Engineer: What is the target?

Analyst: The ribosomal-protein-L7p-serine acetyltransferase of Staphylococcus aureus, or a portion of it. The binder is a nanobody.

Engineer: Here is the target sequence: MFGMKVNGQITLKILEAHDTEALFNLVNRSRNSLREWLPWVDAAEQPSDTRAFIKRGLLQFADGNGFQCGIWYEGTLVGVIGLHEINHMHRKTSLGYYLDKQFEGHGIMTQAVEAFDKVLLR

And the starting nanobody: QVQLQESGGGLVQAGGSLRLSCAGSGRTSGLNDMAWFRQAPGKEREFVSSIEIYTGYTVYRDSVKGRFTIARDNAANAVYLQMNSLKPEDTAVYYCAAFSAAYRKGYWGQGTQVTVSS

Folding the sequences together gives this model.
């Protein structure tokens, strides 16, 4: 399992196939927020669509061109944080993230981004 | 800022074909997906097809699957939509879009009209 504890409540873990149902549930409750910048979210009506997303993230990781981590708060998947377009030669990358609105106000995203920046981007 | 320009729209008879093109310019780093949306008069804009920039993974709206094909030119930040077996219900303004998870933002072209006559 590739991940890290941020603290006693927050864990960041690479999304894997066994996380499909948790991610599907997160997407279902978050579609209104996600459709603004995730173009296919309304076509992702089945767990298999979510599994395909996870598989694409793992392939991206294997290619050294990014990865997708789940943000787990007290055992519940509440968000995603990931890297896109890793350019090792120019030391450039793009960080993308999402947090379930119901879990805002707990400092989760701030701590996740700080941990991600310090450990995963160095 | 990403700027997108569509072309290739027009009037076509039912059963016919069109190929839409979308050229991207400006700051294109950090984009995750490129996509086509469409909007018929009096209706909400709807997803048609998308392609992930890094993986090449494609997604299609069910009603166009098997008839439409999205493809991209990685070097040019360009996307194409081949539309075959067109039906009157495909009549709409077609919009090219590009999306960034890093900025949590979508960028949109001005649209190109596709009209399919019976």
């Amino acid at each position: 399992m590739f991940g890290m504890k941020v603290n006693g409540q927050i864990t960041l873990k690479i999304l894997e196939a066994h996380d499909t149902e948790a991610l599907f549930n997160l997407v279902n409750r978050s579609r209104n927020s996600l459709r603004e910048w995730l173009p296919w979210v309304d076509a992702a009506e089945q767990p298999s669509d979510t599994r395909a997303f996870i598989k694409r993230g793992l392939l991206q990781f294997a290619d050294g061109n990014g990865f997708q981590c789940g943000i787990w708060y007290e055992g519940t998947l509440v968000g995603v944080i990931g890297l896109h377009e890793i350019n090792h030669m120019h030391r450039k990358t793009s960080l993308g993230y999402y947090l379930d609105k119901q879990f805002e106000g707990h400092g989760i995203m701030t701590q996740a981004v700080e941990a991600f920046d310090k450990v995963l981007l160095r | 800022q990403v700027q997108l320009q569509e072309s290739g729209g027009g009037l076509v008879q039912a059963g016919g074909s069109l190929r839409l093109s979308c050229a991207g310019s400006g700051r294109t780093s950090g984009l995750n997906d490129m996509a086509w949306f469409r909007q018929a008069p009096g209706k909400e804009r709807e997803f048609v097809s998308s392609i992930e920039i890094y993986t090449g993974y494609t997604v299609y709206r069910d009603s166009v699957k098997g008839r439409f094909t999205i493809a991209r030119d990685n070097a040019a930040n360009a996307v194409y939509l081949q539309m075959n077996s067109l039906k009157p219900e495909d009549t709409a303004v077609y919009y090219c879009a590009a999306f960034s998870a890093a900025y949590r933002k979508g960028y949109w072209g001005q649209g190109t009209q596709v009209t399919v006559s019976s």

Where is the site?

Analyst: It spans a target loop carrying Trp37, Pro39 and Trp40, a helix bearing Arg56, and strands around His84 and Tyr97. Numbering is sequential along each chain, not by an antibody scheme. All structures and binding changes here are computed, not measured.

Engineer: Does S50R+E52D, in CDR2, make a weaker or stronger partner?

Analyst: Stronger, by prediction, and it becomes the baseline. Binder Ser50 touches target Pro39, whereas the longer Arg50 lies against Trp40. Asp52 keeps Glu52's salt bridge to target Arg56. The pose shifts, bringing binder Ser29 to target Glu85 and binder Asn32 from His84 to Arg56. This variant cannot separate the two replacements.

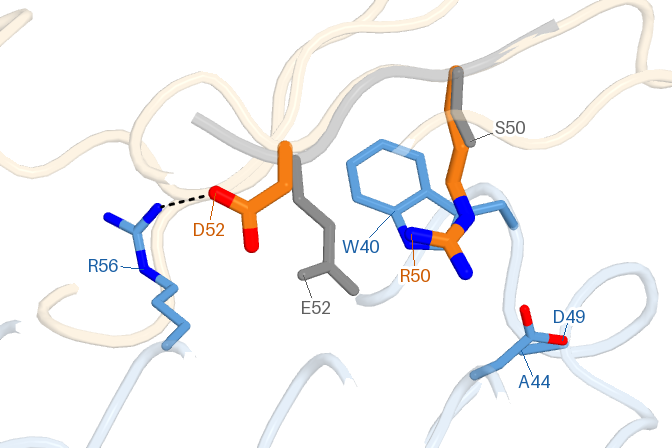
S50R+E52D near target Trp40, Asp49 and Arg56, with the old binder overlaid on the new pose, old side chains gray, new ones orange and target residues blue. In every panel, a dashed line is a polar contact in that particular model; the text follows the consensus of the predictions, so the two can differ.

Engineer: Rate A98L in CDR3: helps, hurts or neutral?

Analyst: Neutral in the model, so the baseline stays. Binder Ala98 only grazes target Pro39 and Trp40, and leucine finds no lasting contact.

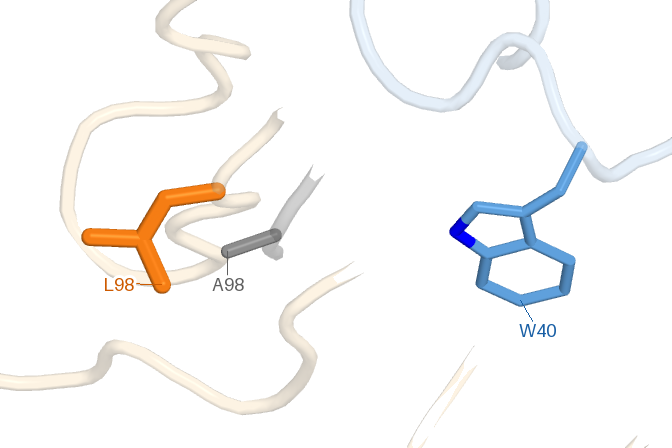
A98L beside target Trp40.

Engineer: Sort Y54M in CDR2: stronger binder, weaker binder or no change?

Analyst: A much weaker binder, as computed. Binder Tyr54 rests against target Arg56, Leu59 and Gln60 and hydrogen-bonds to Asp63. Methionine has neither ring nor hydroxyl, and the variant has no reliable pose.

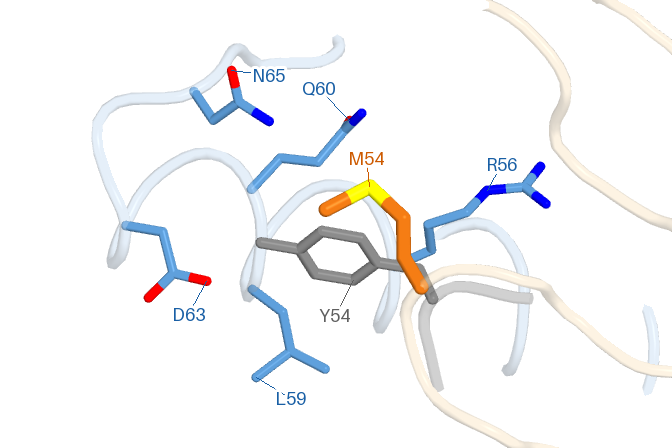
Y54M with target Arg56, Leu59, Gln60 and Asp63.

Engineer: Is Y57F, also in CDR2, weaker or stronger?

Analyst: Predicted weaker. Binder Tyr57 contacts target Asp49 and Ala52, hydrogen-bonding to Asp49. With phenylalanine the placement is uncertain, which suggests the missing hydroxyl matters.

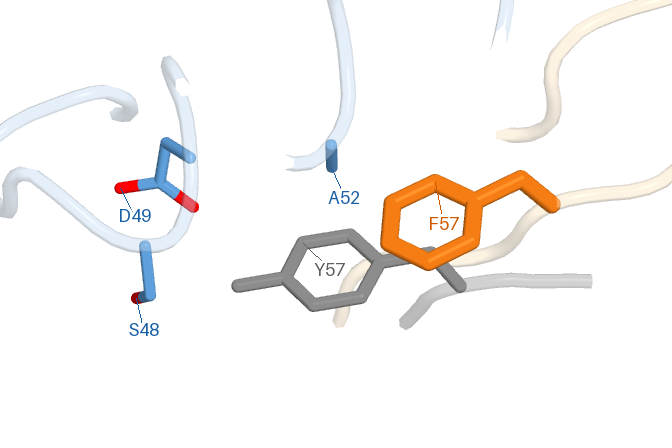
Y57F near target Ser48, Asp49 and Ala52.

Engineer: How would you rate Y54F?

Analyst: It hurts badly in the prediction. Phenylalanine keeps the ring but cannot make Tyr54's hydrogen bond to target Asp63, and no convincing pose emerges. A ring alone seems insufficient in this baseline.

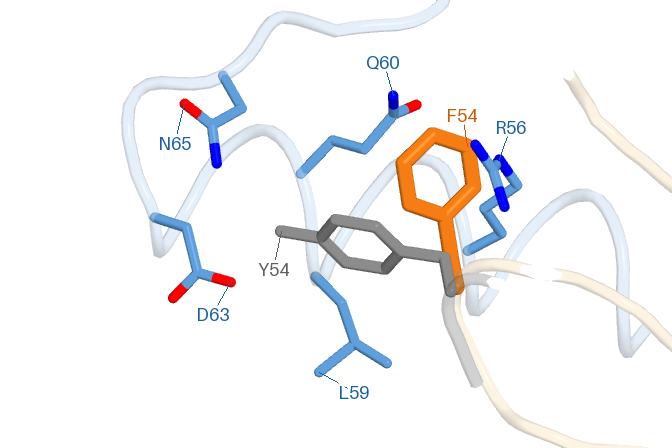
Y54F overlaid on the earlier pose, with target Arg56, Leu59, Gln60 and Asp63.

Engineer: Which bin for G106A in CDR3?

Analyst: Stronger binder, by the model, and the new baseline. Binder Gly106 makes a backbone hydrogen bond with target Trp37. Ala106 instead touches Pro39, which binder Phe99 leaves. A methyl group plausibly suits the nonpolar proline ring, and alanine may also stiffen the loop.

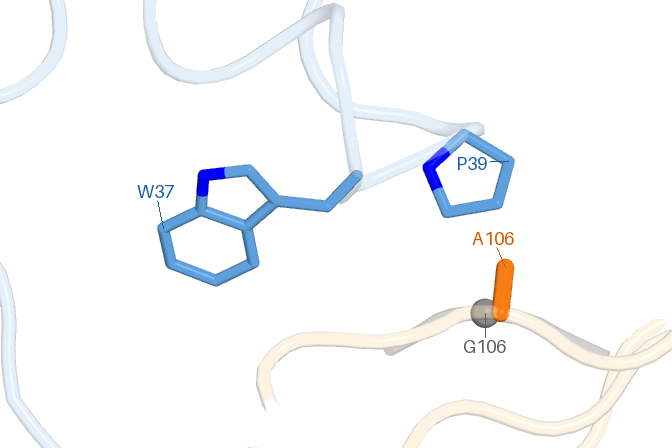
G106A with target Trp37 and Pro39.

Engineer: Is A102N, in the same loop, weaker or stronger?

Analyst: Apparently neither, by prediction, so Ala102 stays. It touches target Ser94, while asparagine touches Gly96. Binder Phe99 trades target Trp37 and Leu38 for Pro39, and binder Ala35 loses Trp40, with no evident net benefit.

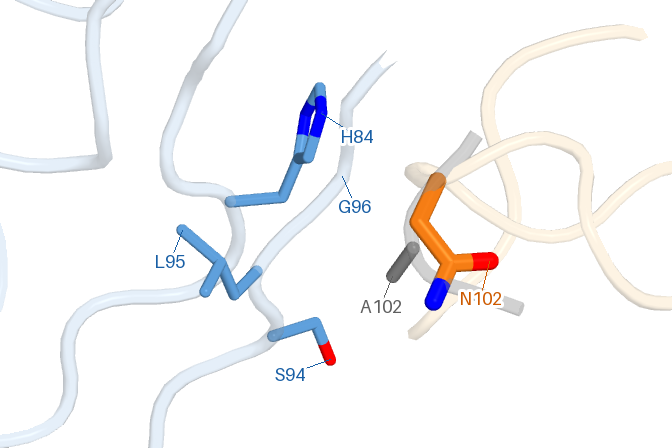
A102N near target His84, Ser94 and Gly96.

Engineer: Does the reversal D52E help or hurt?

Analyst: It hurts, the model says. Both acids form a salt bridge with target Arg56, but the longer glutamate shifts the pose. Binder Arg50 ends up near Arg56, a like charge. Binder Asn32 and Tyr54 lose Arg56, and Tyr54 takes up target Glu85 as Ser29 lets go. Alongside Arg50, the shorter acid seems to set a better spacing.

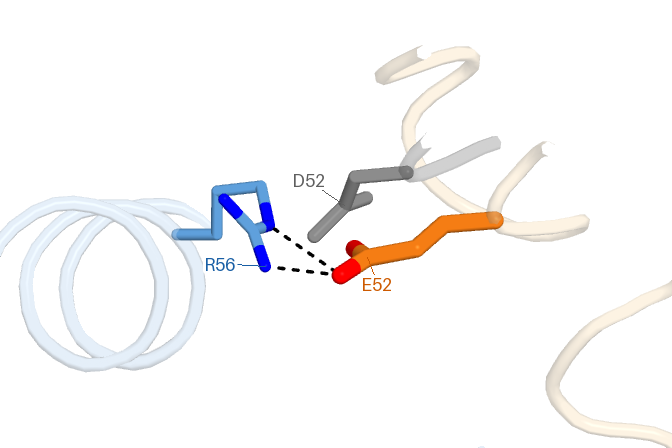
D52E with target Arg56.

Engineer: Where does R27K in CDR1 fall?

Analyst: No predicted change, and the baseline stands. Neither arginine nor lysine holds a stable target contact here, and the charge stays the same.

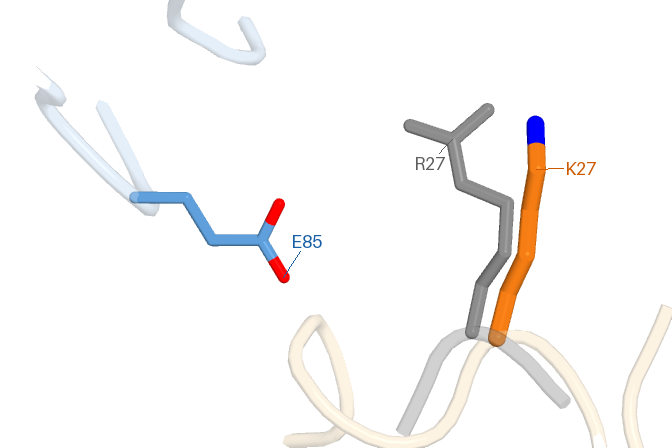
R27K with target Glu85.

Engineer: Is S29R+Y57N+V59I, across CDR1 and CDR2, weaker or stronger?

Analyst: Weaker, as modelled. Binder Arg29 replaces serine's hydrogen bond to target Glu85 with a salt bridge and reaches Asn87. Position 59 moves from target Ala44 to Ala43 and Asp49. Asn57 keeps Ala52 but loses tyrosine's bond to Asp49. That loss may be the cost, as with Y57F, though it isn't isolated here.

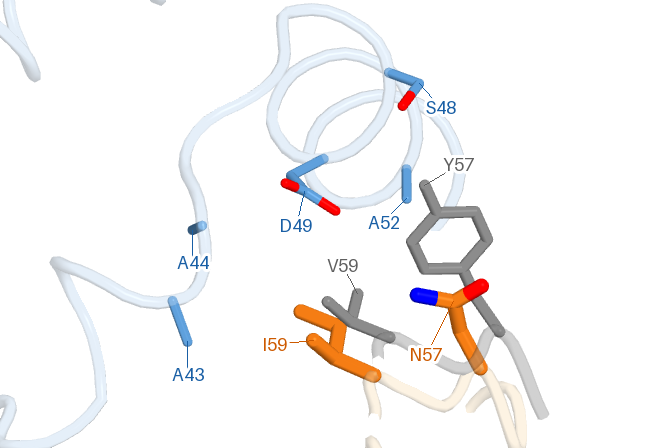
V59I+Y57N near target Ala43, Ala44, Asp49 and Ala52.

Engineer: Rate R50S+K105Y, in CDR2 and CDR3.

Analyst: It is predicted to hurt greatly, leaving no dependable pose. In the baseline, binder Arg50 lies against target Trp40 and forms a salt bridge with Asp49, while Lys105 merely brushes Trp37. Serine lacks arginine's reach and charge, making it the likelier cause, but the tyrosine could contribute.

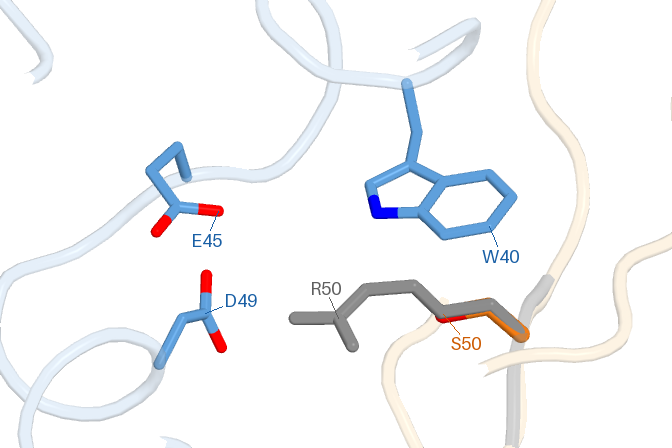
R50S overlaid on the earlier pose, with target Trp40, Glu45 and Asp49.

Engineer: How does Y57F sort now that the baseline has Ala106?

Analyst: A far weaker binder, by prediction. Again the hydroxyl that bonds to target Asp49 is gone, and the model cannot place the nanobody with confidence. Tyr57 stays.

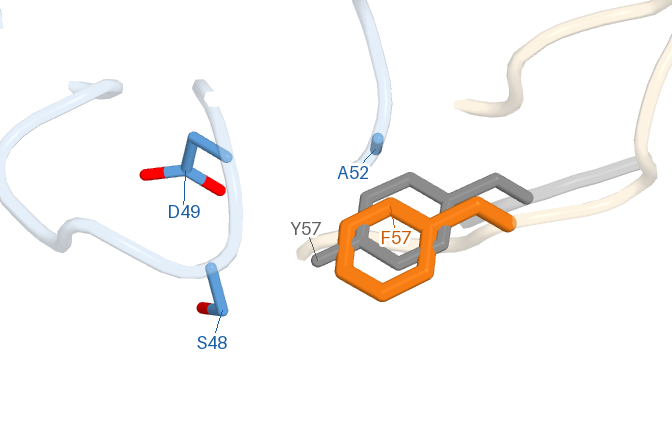
Y57F beside target Ser48, Asp49 and Ala52.

Engineer: Is F99N in CDR3 weaker or stronger?

Analyst: Predicted stronger, and it becomes the baseline. Binder Phe99 contacts target Trp37, Leu38 and Trp40. Asparagine keeps Trp40 and hydrogen-bonds to the backbone of Trp37. Binder Ala106 also gains Trp37, while Ala101 loses target His84. Even a hydrophobic loop has polar backbone groups, which a small amide may serve better than a ring.

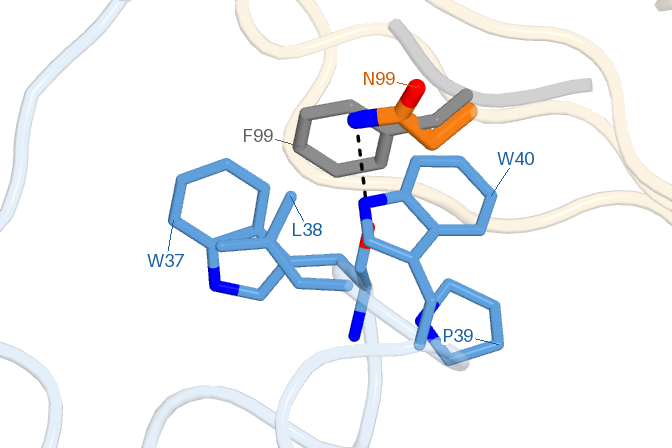
F99N against target Trp37, Leu38, Pro39 and Trp40.

Engineer: Does A106K help or hurt?

Analyst: It hurts severely in the model. Binder Ala106 nestles against target Trp37 and Pro39, and with lysine no credible pose appears. A long, charged side chain probably fits poorly in that nonpolar spot.

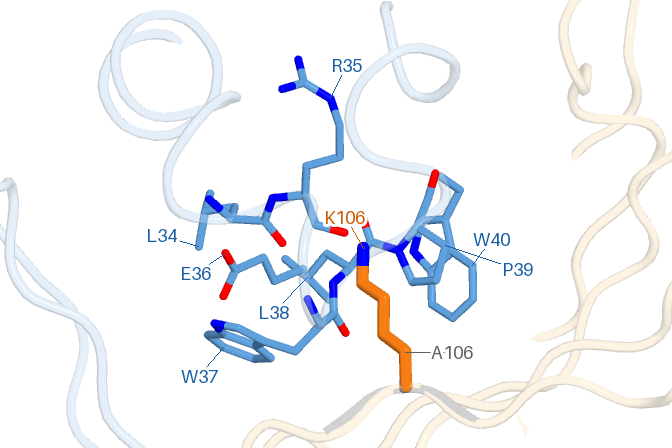
A106K overlaid on the earlier pose, with the target stretch from Leu34 to Trp40.

Engineer: Which bin for A35F in CDR1?

Analyst: Much weaker binder, as computed. Binder Ala35 already touches target Trp40, so there may be no room for a ring. The variant's placement is too uncertain to confirm that.

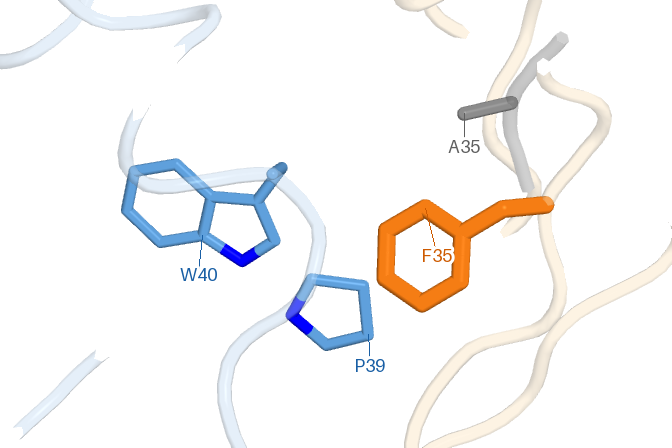
A35F near target Pro39 and Trp40.

Engineer: Is D33F+Y54L+A101F, with one replacement in each CDR, weaker or stronger?

Analyst: Stronger, by prediction, so it is the new baseline. Binder Phe33 keeps aspartate's contact with target Trp40 and adds Phe53. Ala101 only skims the target, whereas Phe101 meets Trp37, Leu38, Phe53 and His84. Leu54 keeps target Arg56 and Gln60 but loses Leu59 and tyrosine's hydrogen bonds to Asp63 and Asn65. The new rings on a hydrophobic patch may offset that loss, but no replacement can be credited alone.

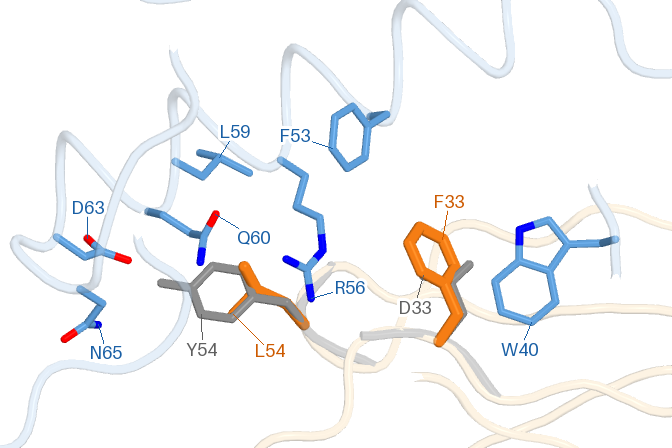
Y54L+D33F with target Trp40, Phe53, Arg56 and Gln60.

Engineer: Which design is best overall?

Analyst: That one, carrying D33F+S50R+E52D+Y54L+F99N+A101F+G106A. It is predicted to bind far better than the start, with moderate confidence in the modelled interface.

Its sequence is: QVQLQESGGGLVQAGGSLRLSCAGSGRTSGLNFMAWFRQAPGKEREFVSRIDILTGYTVYRDSVKGRFTIARDNAANAVYLQMNSLKPEDTAVYYCAANSFAYRKAYWGQGTQVTVSS

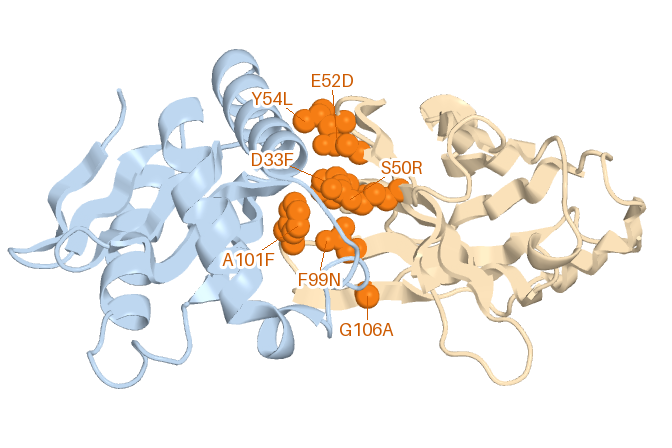
The final complex, with the target pale blue, the binder pale orange and side chains that differ from the start as orange spheres.

Engineer: What does this target want from a binder?

Analyst: The predictions favor nonpolar cover for target Trp37, Pro39, Trp40 and Phe53. Binder Phe33 and Phe101 supply rings, supported by framework Phe37, Phe47 and Trp108. Alanine suits the apparently tight positions 35 and 106, and asparagine is preferred to phenylalanine at 99.

Along the target helix, they favor the short acid Asp52 opposite target Arg56, and Tyr57 with its hydroxyl on target Asp49. Binder Arg50 lies against Trp40 and pairs with a nearby acid, target Glu45 in the final design.

They disfavor bulk at binder position 35, lysine at 106, glutamate at 52 alongside Arg50, and losing the hydroxyl at 57. Tyr54 calls for care: methionine or phenylalanine alone is predicted to cost heavily, and leucine is supported only together with Phe33 and Phe101.